# Tuning a nanobody against a Corynebacterium protein

The target was a Corynebacterium protein containing a methylated-DNA-[protein]-cysteine S-methyltransferase DNA binding domain: MDDLHDRVGEVLALIDDGEVTGYGEIAGAIGVPRGARAVARALANGGFGWDLAAPVIPVGTVRGGQGRSRHFIVPEMGEGENSRSAGLARRAVSFTRDGDNLLIPTSQCLDADELAERLGLSGR

The starting binder was a 116-residue nanobody: EVQLVESGGGLVQPGRSLTLSCAASGFIIDGSYVGWYRQAPGKQRELVAAIEVKLISYADSVKGRFTISRDNAKNSIYLQMNSLRPEDTALYYCAAFDYDINTFYWGQGTQVTVSS

This is the structural model for those sequences.
Amino acid sequence: MDDLHDRVGEVLALIDDGEVTGYGEIAGAIGVPRGARAVARALANGGFGWDLAAPVIPVGTVRGGQGRSRHFIVPEMGEGENSRSAGLARRAVSFTRDGDNLLIPTSQCLDADELAERLGLSGR
Amino acid sequence: EVQLVESGGGLVQPGRSLTLSCAASGFIIDGSYVGWYRQAPGKQRELVAAIEVKLISYADSVKGRFTISRDNAKNSIYLQMNSLRPEDTALYYCAAFDYDINTFYWGQGTQVTVSS
Repeated sequence: MDDLHDRVGEVLALIDDGEVTGYGEIAGAIGVPRGARAVARALANGGFGWDLAAPVIPVGTVRGGQGRSRHFIVPEMGEGENSRSAGLARRAVSFTRDGDNLLIPTSQCLDADELAERLGLSGR
Repeated sequence: EVQLVESGGGLVQPGRSLTLSCAASGFIIDGSYVGWYRQAPGKQRELVAAIEVKLISYADSVKGRFTISRDNAKNSIYLQMNSLRPEDTALYYCAAFDYDINTFYWGQGTQVTVSS
């Protein structure tokens, strides 16, 4: 649906340097329940540049940020300038490396409510 | 119900190639994390290769020799394994992660044995 692609693009444009978010947070912000995979498909197939898409991380694949965790644990993926770490660095996102994983502070993560507020949907 | 079914394993000599296939049903892999894992006897399961959105990752031990790919139209994942070595001997599992419900799906595995 062109509408989903356009809505995802609007959210990506509202993520500032130093910020990250998840597929499910974007889905929540645009009002698509259980839409995390649809958001991931849009990012994979939708022609978005890596610098625009890099701040969207797979926070649902690890239990970081729940309870007492201060970091998401996400795998390093990709190679060279097209790697996750390179994309995050160009977007001024802070992280540290632990083996094949990146530790990304949860304080940098926008949740669905914050994204919806930026879209002008807060208070709904 | 979700099923992942691997095929293409077998006994091969060192230096040869194999292609593993994984057919998914009950779950659309487009938009999912997908990967191949392997487990040798007495060892822990380890990641071999994975695709996340536009990103691909390989274990250091297989870089340059193995290639992961995905065919969304066939709802299938592949692992091309070239220049096989005895240390590649393992049970190879296909895996997919469903971001909507935070669940991994696993296949039953296909055996790859590399020996003279």

The site combined target helices bearing Tyr23, Arg37 and Arg84 with loops around Pro58 and Met77. All three of the nanobody's binding loops (CDRs) touched it. Numbering is sequential along each chain, with no antibody scheme applied.

All structures and changes in binding were computational predictions, unconfirmed by experiment. Each trial was compared with the parent sequence, the best design at that point.

## CDR2 and CDR3 across the site

The first trial, L55E/Y99M/N102S, replaced Leu55, which lay against target Trp50 and Met77; Tyr99, which met target Tyr23, Arg37 and Pro58; and Asn102, beside target Gly60. Predicted affinity was much lower, and no reliable complex emerged. A charge in a nonpolar spot or the lost aromatic ring could have been responsible.

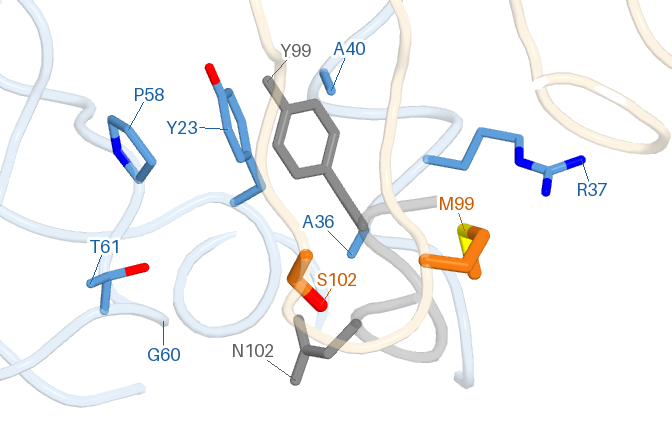
Y99M/N102S near target Tyr23, Pro58 and Gly60, with old side chains gray, new ones orange and target residues blue. Here and below, any dashes link polar atoms that lie close in one sampled model; the text follows the consensus of the predictions, so the two can differ.

In I56F/D100G, Ile56 had formed a backbone hydrogen bond with target Gly78, and binder Asp100 a salt bridge with target Arg37. The pair was expected to reduce affinity. Phe56 kept its bond, but Gly100 only grazed target Ala36, suggesting that the aspartate's contacts were missed.

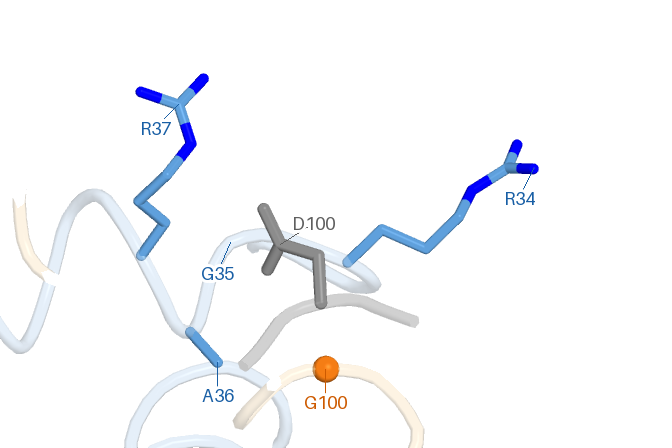
D100G beside target Arg34, Ala36 and Arg37.

I28L/L55F/D100W changed Leu55 and Asp100 along with Ile28, whose backbone bonded to target Arg37. By the model, this variant was far less likely to bind. It had no dependable pose, perhaps because the larger rings did not fit.

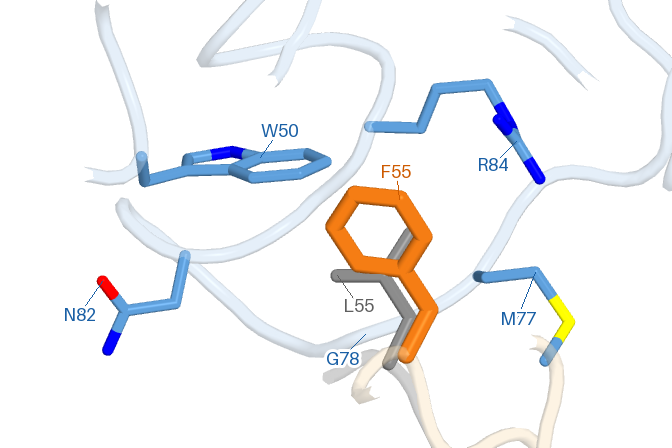
L55F, laid onto the parent's pose, near target Trp50 and Met77.

Next came D30Q/E52R/S57Y. Asp30 had bonded to target Arg41 and Asn45, Glu52 had bonded to target Tyr23 and Arg84, and Ser57 had touched target Met77. Predicted affinity fell sharply, leaving no convincing complex. An arginine facing target Arg84 plausibly turned attraction into repulsion.

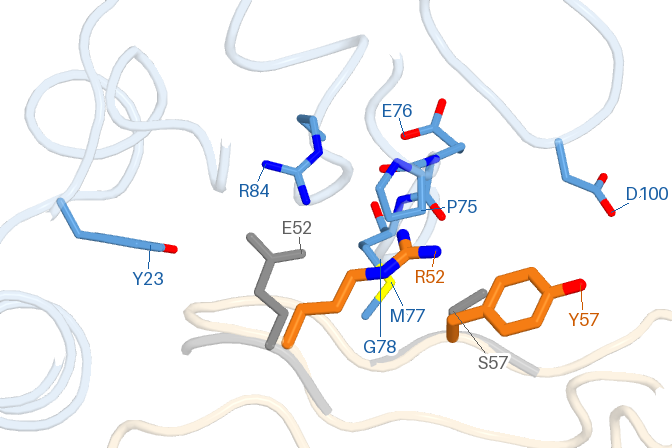
E52R/S57Y, laid onto the parent's pose, near target Tyr23, Met77 and Arg84.

Y99F removed just the hydroxyl from the ring lying against target Tyr23, Arg37, Ala40, Pro58 and Thr61. Predicted affinity was higher, and the replacement was carried forward. Phe99 retained target Tyr23, Ala40 and Pro58, a largely nonpolar patch that probably suited a plain ring. The gain came even though binder Asp98 lost its salt bridge to target Arg37.

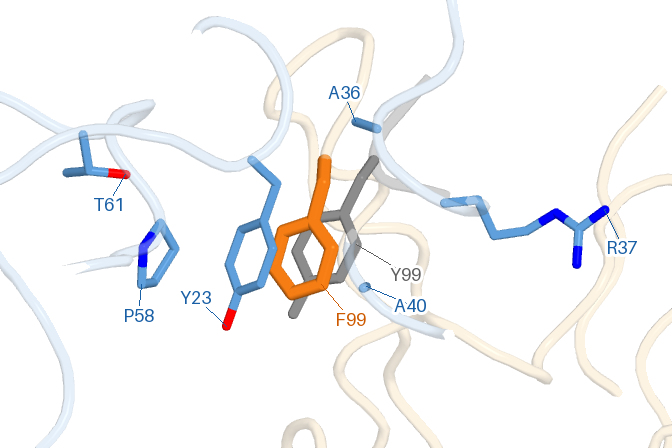
Y99F among target Tyr23, Ala40 and Pro58.

## CDR2 between target Tyr23 and Gly78

E52Q/K54E neutralized Glu52, the partner of target Arg84, and reversed the charge of Lys54, which rested on target Ala44. The model rated binding much less likely and could not place the nanobody reliably. Losing the salt bridge was one possible cause.

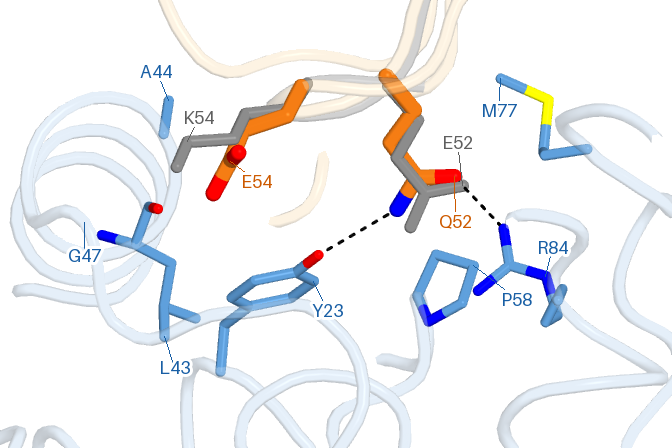
E52Q/K54E near target Tyr23, Ala44 and Arg84.

Before V53A/K54G/D100F, Val53 touched target Tyr23, Leu43 and Ala44, Lys54 shared that last contact, and binder Asp100 bonded to the target backbone at Gly35 and Ala36. Predicted affinity was far lower, with no trustworthy pose. Phenylalanine cannot supply those hydrogen bonds, though the two shortened side chains may also have mattered.

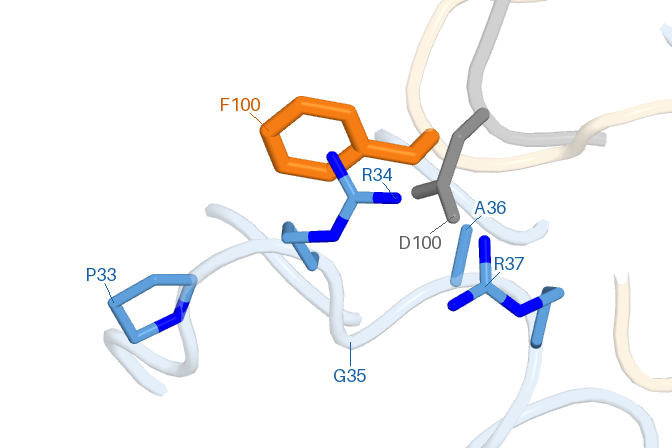
D100F beside target Arg34, Gly35 and Ala36.

I56L/S57A altered the residues holding the backbone of target Gly78 and touching target Met77. It was expected to enhance affinity and became the parent sequence. Both contacts persisted, while binder Leu55 stopped touching Gly78, so the contacts offered no clear explanation.

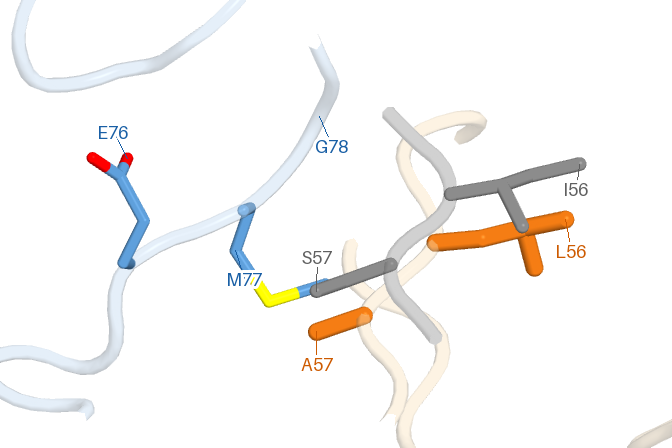
I56L/S57A alongside target Glu76, Met77 and Gly78.

E52A alone removed the carboxylate that linked target Tyr23 and Arg84. Predicted affinity dropped steeply, and the complex became uncertain. Alanine can make neither the hydrogen bond nor the salt bridge, which suggested that Glu52 anchored this loop.

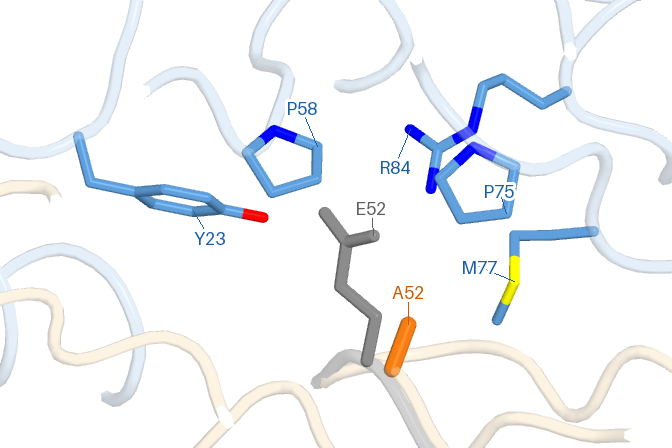
E52A near target Tyr23 and Arg84.

## Around target Pro58 and Met77

F99I put a branched side chain in place of the ring touching target Tyr23, Ala40 and Pro58. The variant was much less likely to bind, by the model, and lacked a credible pose. Hydrophobicity alone apparently could not substitute for the ring's flat shape and reach.

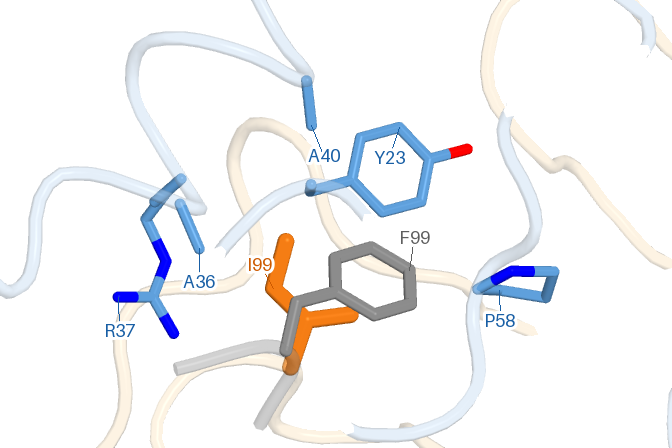
F99I among target Tyr23, Ala40 and Pro58.

I28T/K54G/A57S changed residues resting on target Arg37, Ala44 and Met77, respectively. Predicted affinity was much lower. The nanobody shifted, and Thr28 and Gly54 scarcely reached the target. Ser57 gained a hydrogen bond to target Gly78 while binder Leu56 lost its own, so the new contacts seemingly failed to make up for the old.

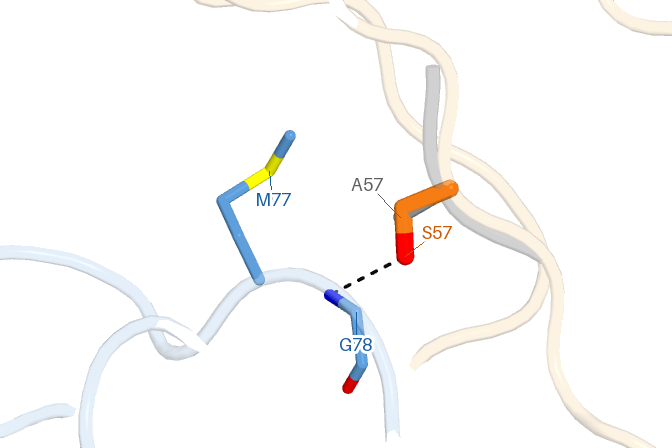
A57S beside target Met77 and Gly78, with the old binder laid onto the new pose.

A57G/F99Y/F104D trimmed Ala57 beside target Met77, restored the hydroxyl near target Tyr23, and replaced Phe104, which brushed target Thr61. It was expected to reduce affinity greatly. Tyr99 kept the ring's contacts, but Gly57 made only faint ones and Asp104 none that lasted. The cost may have been shared among them.

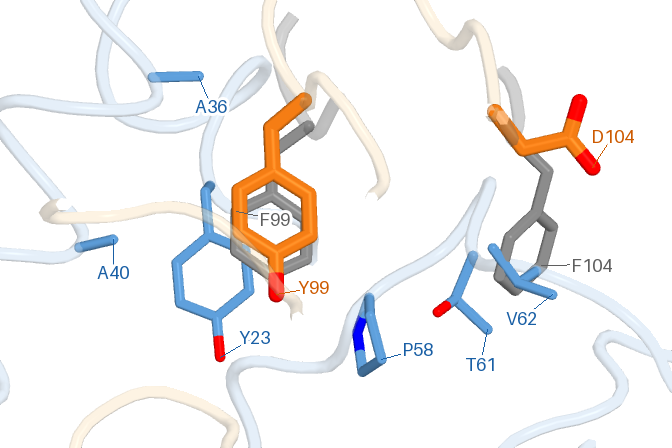
F99Y/F104D near target Tyr23, Pro58 and Thr61.

L55W/F104S enlarged the residue against target Trp50 and Met77 and shrank the one near target Thr61. Predicted affinity was lower. Trp55 kept both partners, Ser104 had no stable contact, and binder Asp60 came close to the target's own Asp100, possibly adding repulsion.

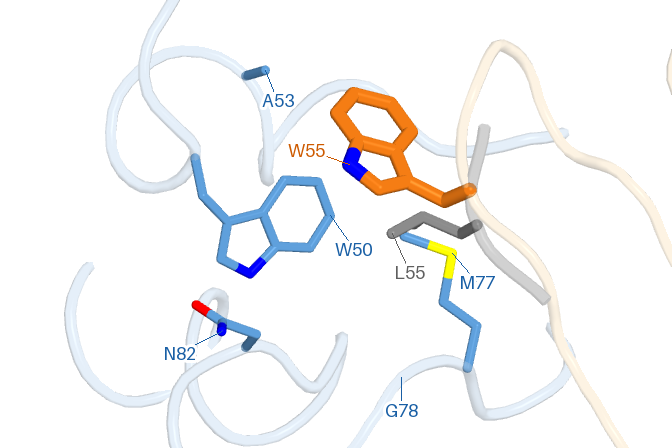
L55W against target Trp50 and Met77.

With L55N/L56Y, the changes fell on Leu55, against target Trp50 and Met77, and Leu56, bonded to target Gly78. The model judged binding less likely. Tyr56 preserved the backbone bond, but Asn55 lost Trp50, as might happen with a polar amide on a nonpolar surface.

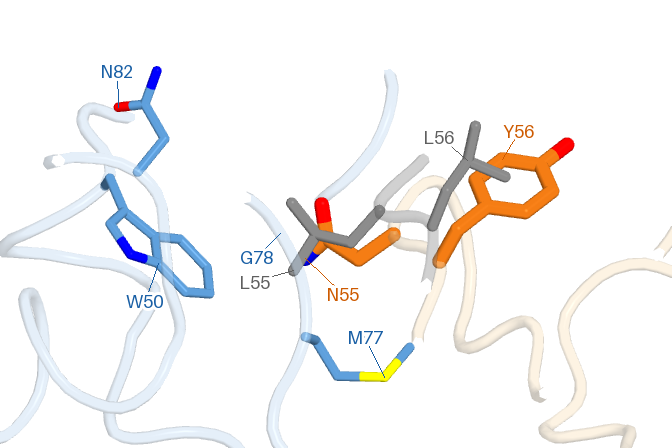
L55N/L56Y near target Trp50, Met77 and Gly78.

F104P replaced only the ring that skimmed target Thr61. Predicted affinity declined. Pro104 made no consistent contact, and binder Glu52 lost touch with target Met77. Because the original contact was so light, proline may have acted through the shape of CDR3.

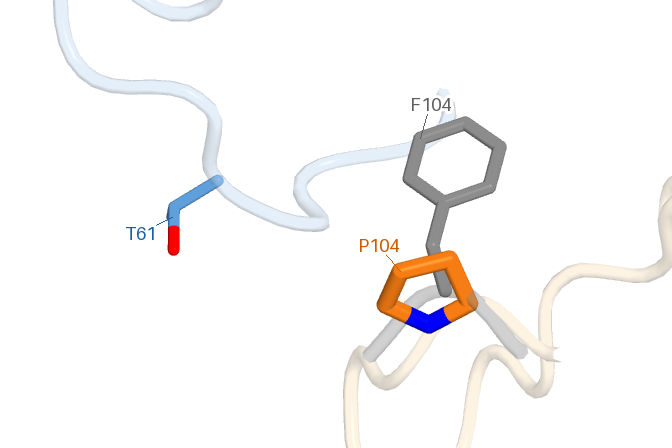
F104P beside target Thr61.

## CDR1 and the neighboring loops

S32N/A57G/F97L involved Ser32, which had no stable target contact; Ala57, on target Met77; and Phe97, on target Pro58 and Gly60. Predicted affinity was higher, and all three entered the parent sequence. Asn32 reached target Arg37, Leu97 kept both partners, and Gly57 made only light contact. Binder Asp60 also gained a backbone hydrogen bond to target Asp100, despite their like charges. The added contacts may have helped, but no replacement could be credited alone.

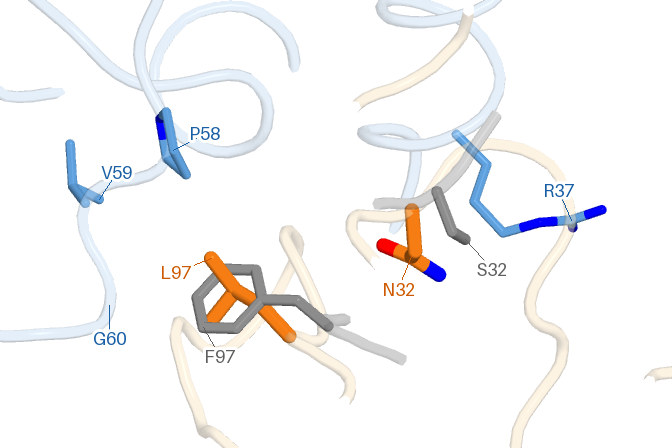
S32N/F97L near target Arg37, Pro58 and Gly60.

N32Q/A50F/F99W enlarged residues touching target Arg37, Met77 and Tyr23, respectively. By the model, binding became far less likely, with no well-defined complex. Crowding at any of the three was a reasonable guess.

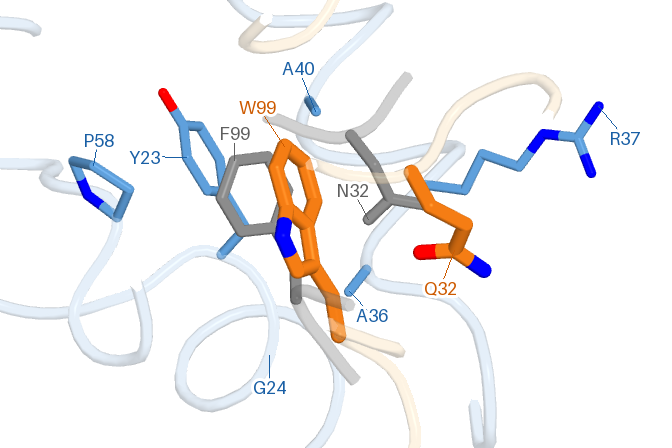
N32Q/F99W near target Tyr23, Arg37 and Pro58.

In I28T/V53A/L56I, Ile28 had touched target Arg37, Val53 had spanned target Tyr23, Ala40 and Ala44, and Leu56 had bonded to target Gly78. The set was expected to reduce affinity. Thr28 kept its contact, but Ala53 retained only Ala44 and Ile56 lost the bond. Isoleucine had made that bond in the starting design, so the smaller Ala53 may have helped loosen the loop.

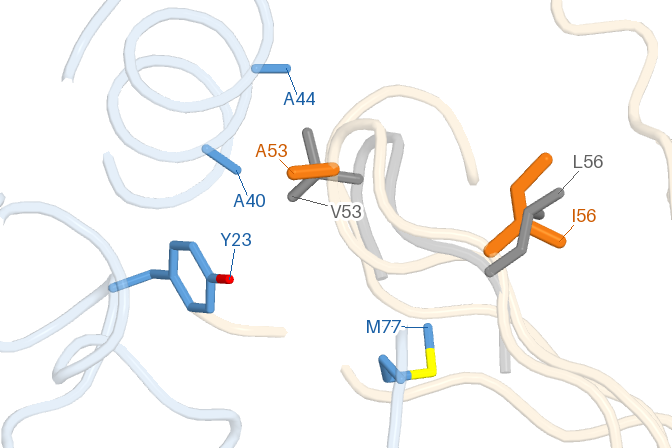
V53A/L56I near target Tyr23, Ala44 and Met77.

I28T/F99Y/F104P replaced Ile28 on target Arg37, Phe99 on target Tyr23 and Pro58, and Phe104, by then resting on target Gly60 and Thr61. Predicted affinity was far lower. Thr28 and Tyr99 held their contacts, while Pro104 hardly reached the target. The result fit the earlier single replacements, which had favored phenylalanine at both 99 and 104.

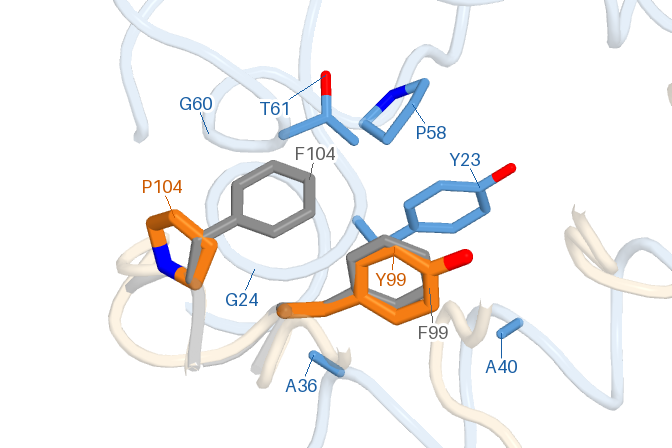
F99Y/F104P near target Tyr23, Pro58 and Thr61.

## The whole interface

The best design carried S32N/I56L/S57G/F97L/Y99F, and its predicted affinity was much higher than that of the starting nanobody: EVQLVESGGGLVQPGRSLTLSCAASGFIIDGNYVGWYRQAPGKQRELVAAIEVKLLGYADSVKGRFTISRDNAKNSIYLQMNSLRPEDTALYYCAALDFDINTFYWGQGTQVTVSS

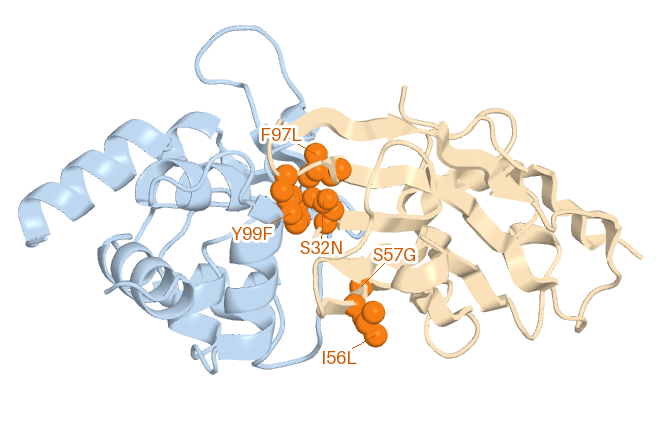
The final complex, with the target pale blue, the binder pale orange and side chains that differ from the start as orange spheres.

The predictions most clearly favored two binder residues: a glutamate at 52, linking target Tyr23 and Arg84, and a phenylalanine at 99, against target Tyr23 and Pro58. Phenylalanine was also preferred to proline at 104, near target Thr61.

Combined replacements gave weaker support for valine at 53, leucine at 55 against target Trp50 and Met77, a backbone hydrogen bond from 56 to target Gly78, and aspartate at 100 to bond with the target backbone around Ala36. Asparagine at 32, glycine at 57 and leucine at 97 were favored as a set.

The predictions argued against removing the charge at 52, exchanging the ring at 99 for an aliphatic chain, and combinations that put a polar residue at 55 or a bulky aromatic at 100.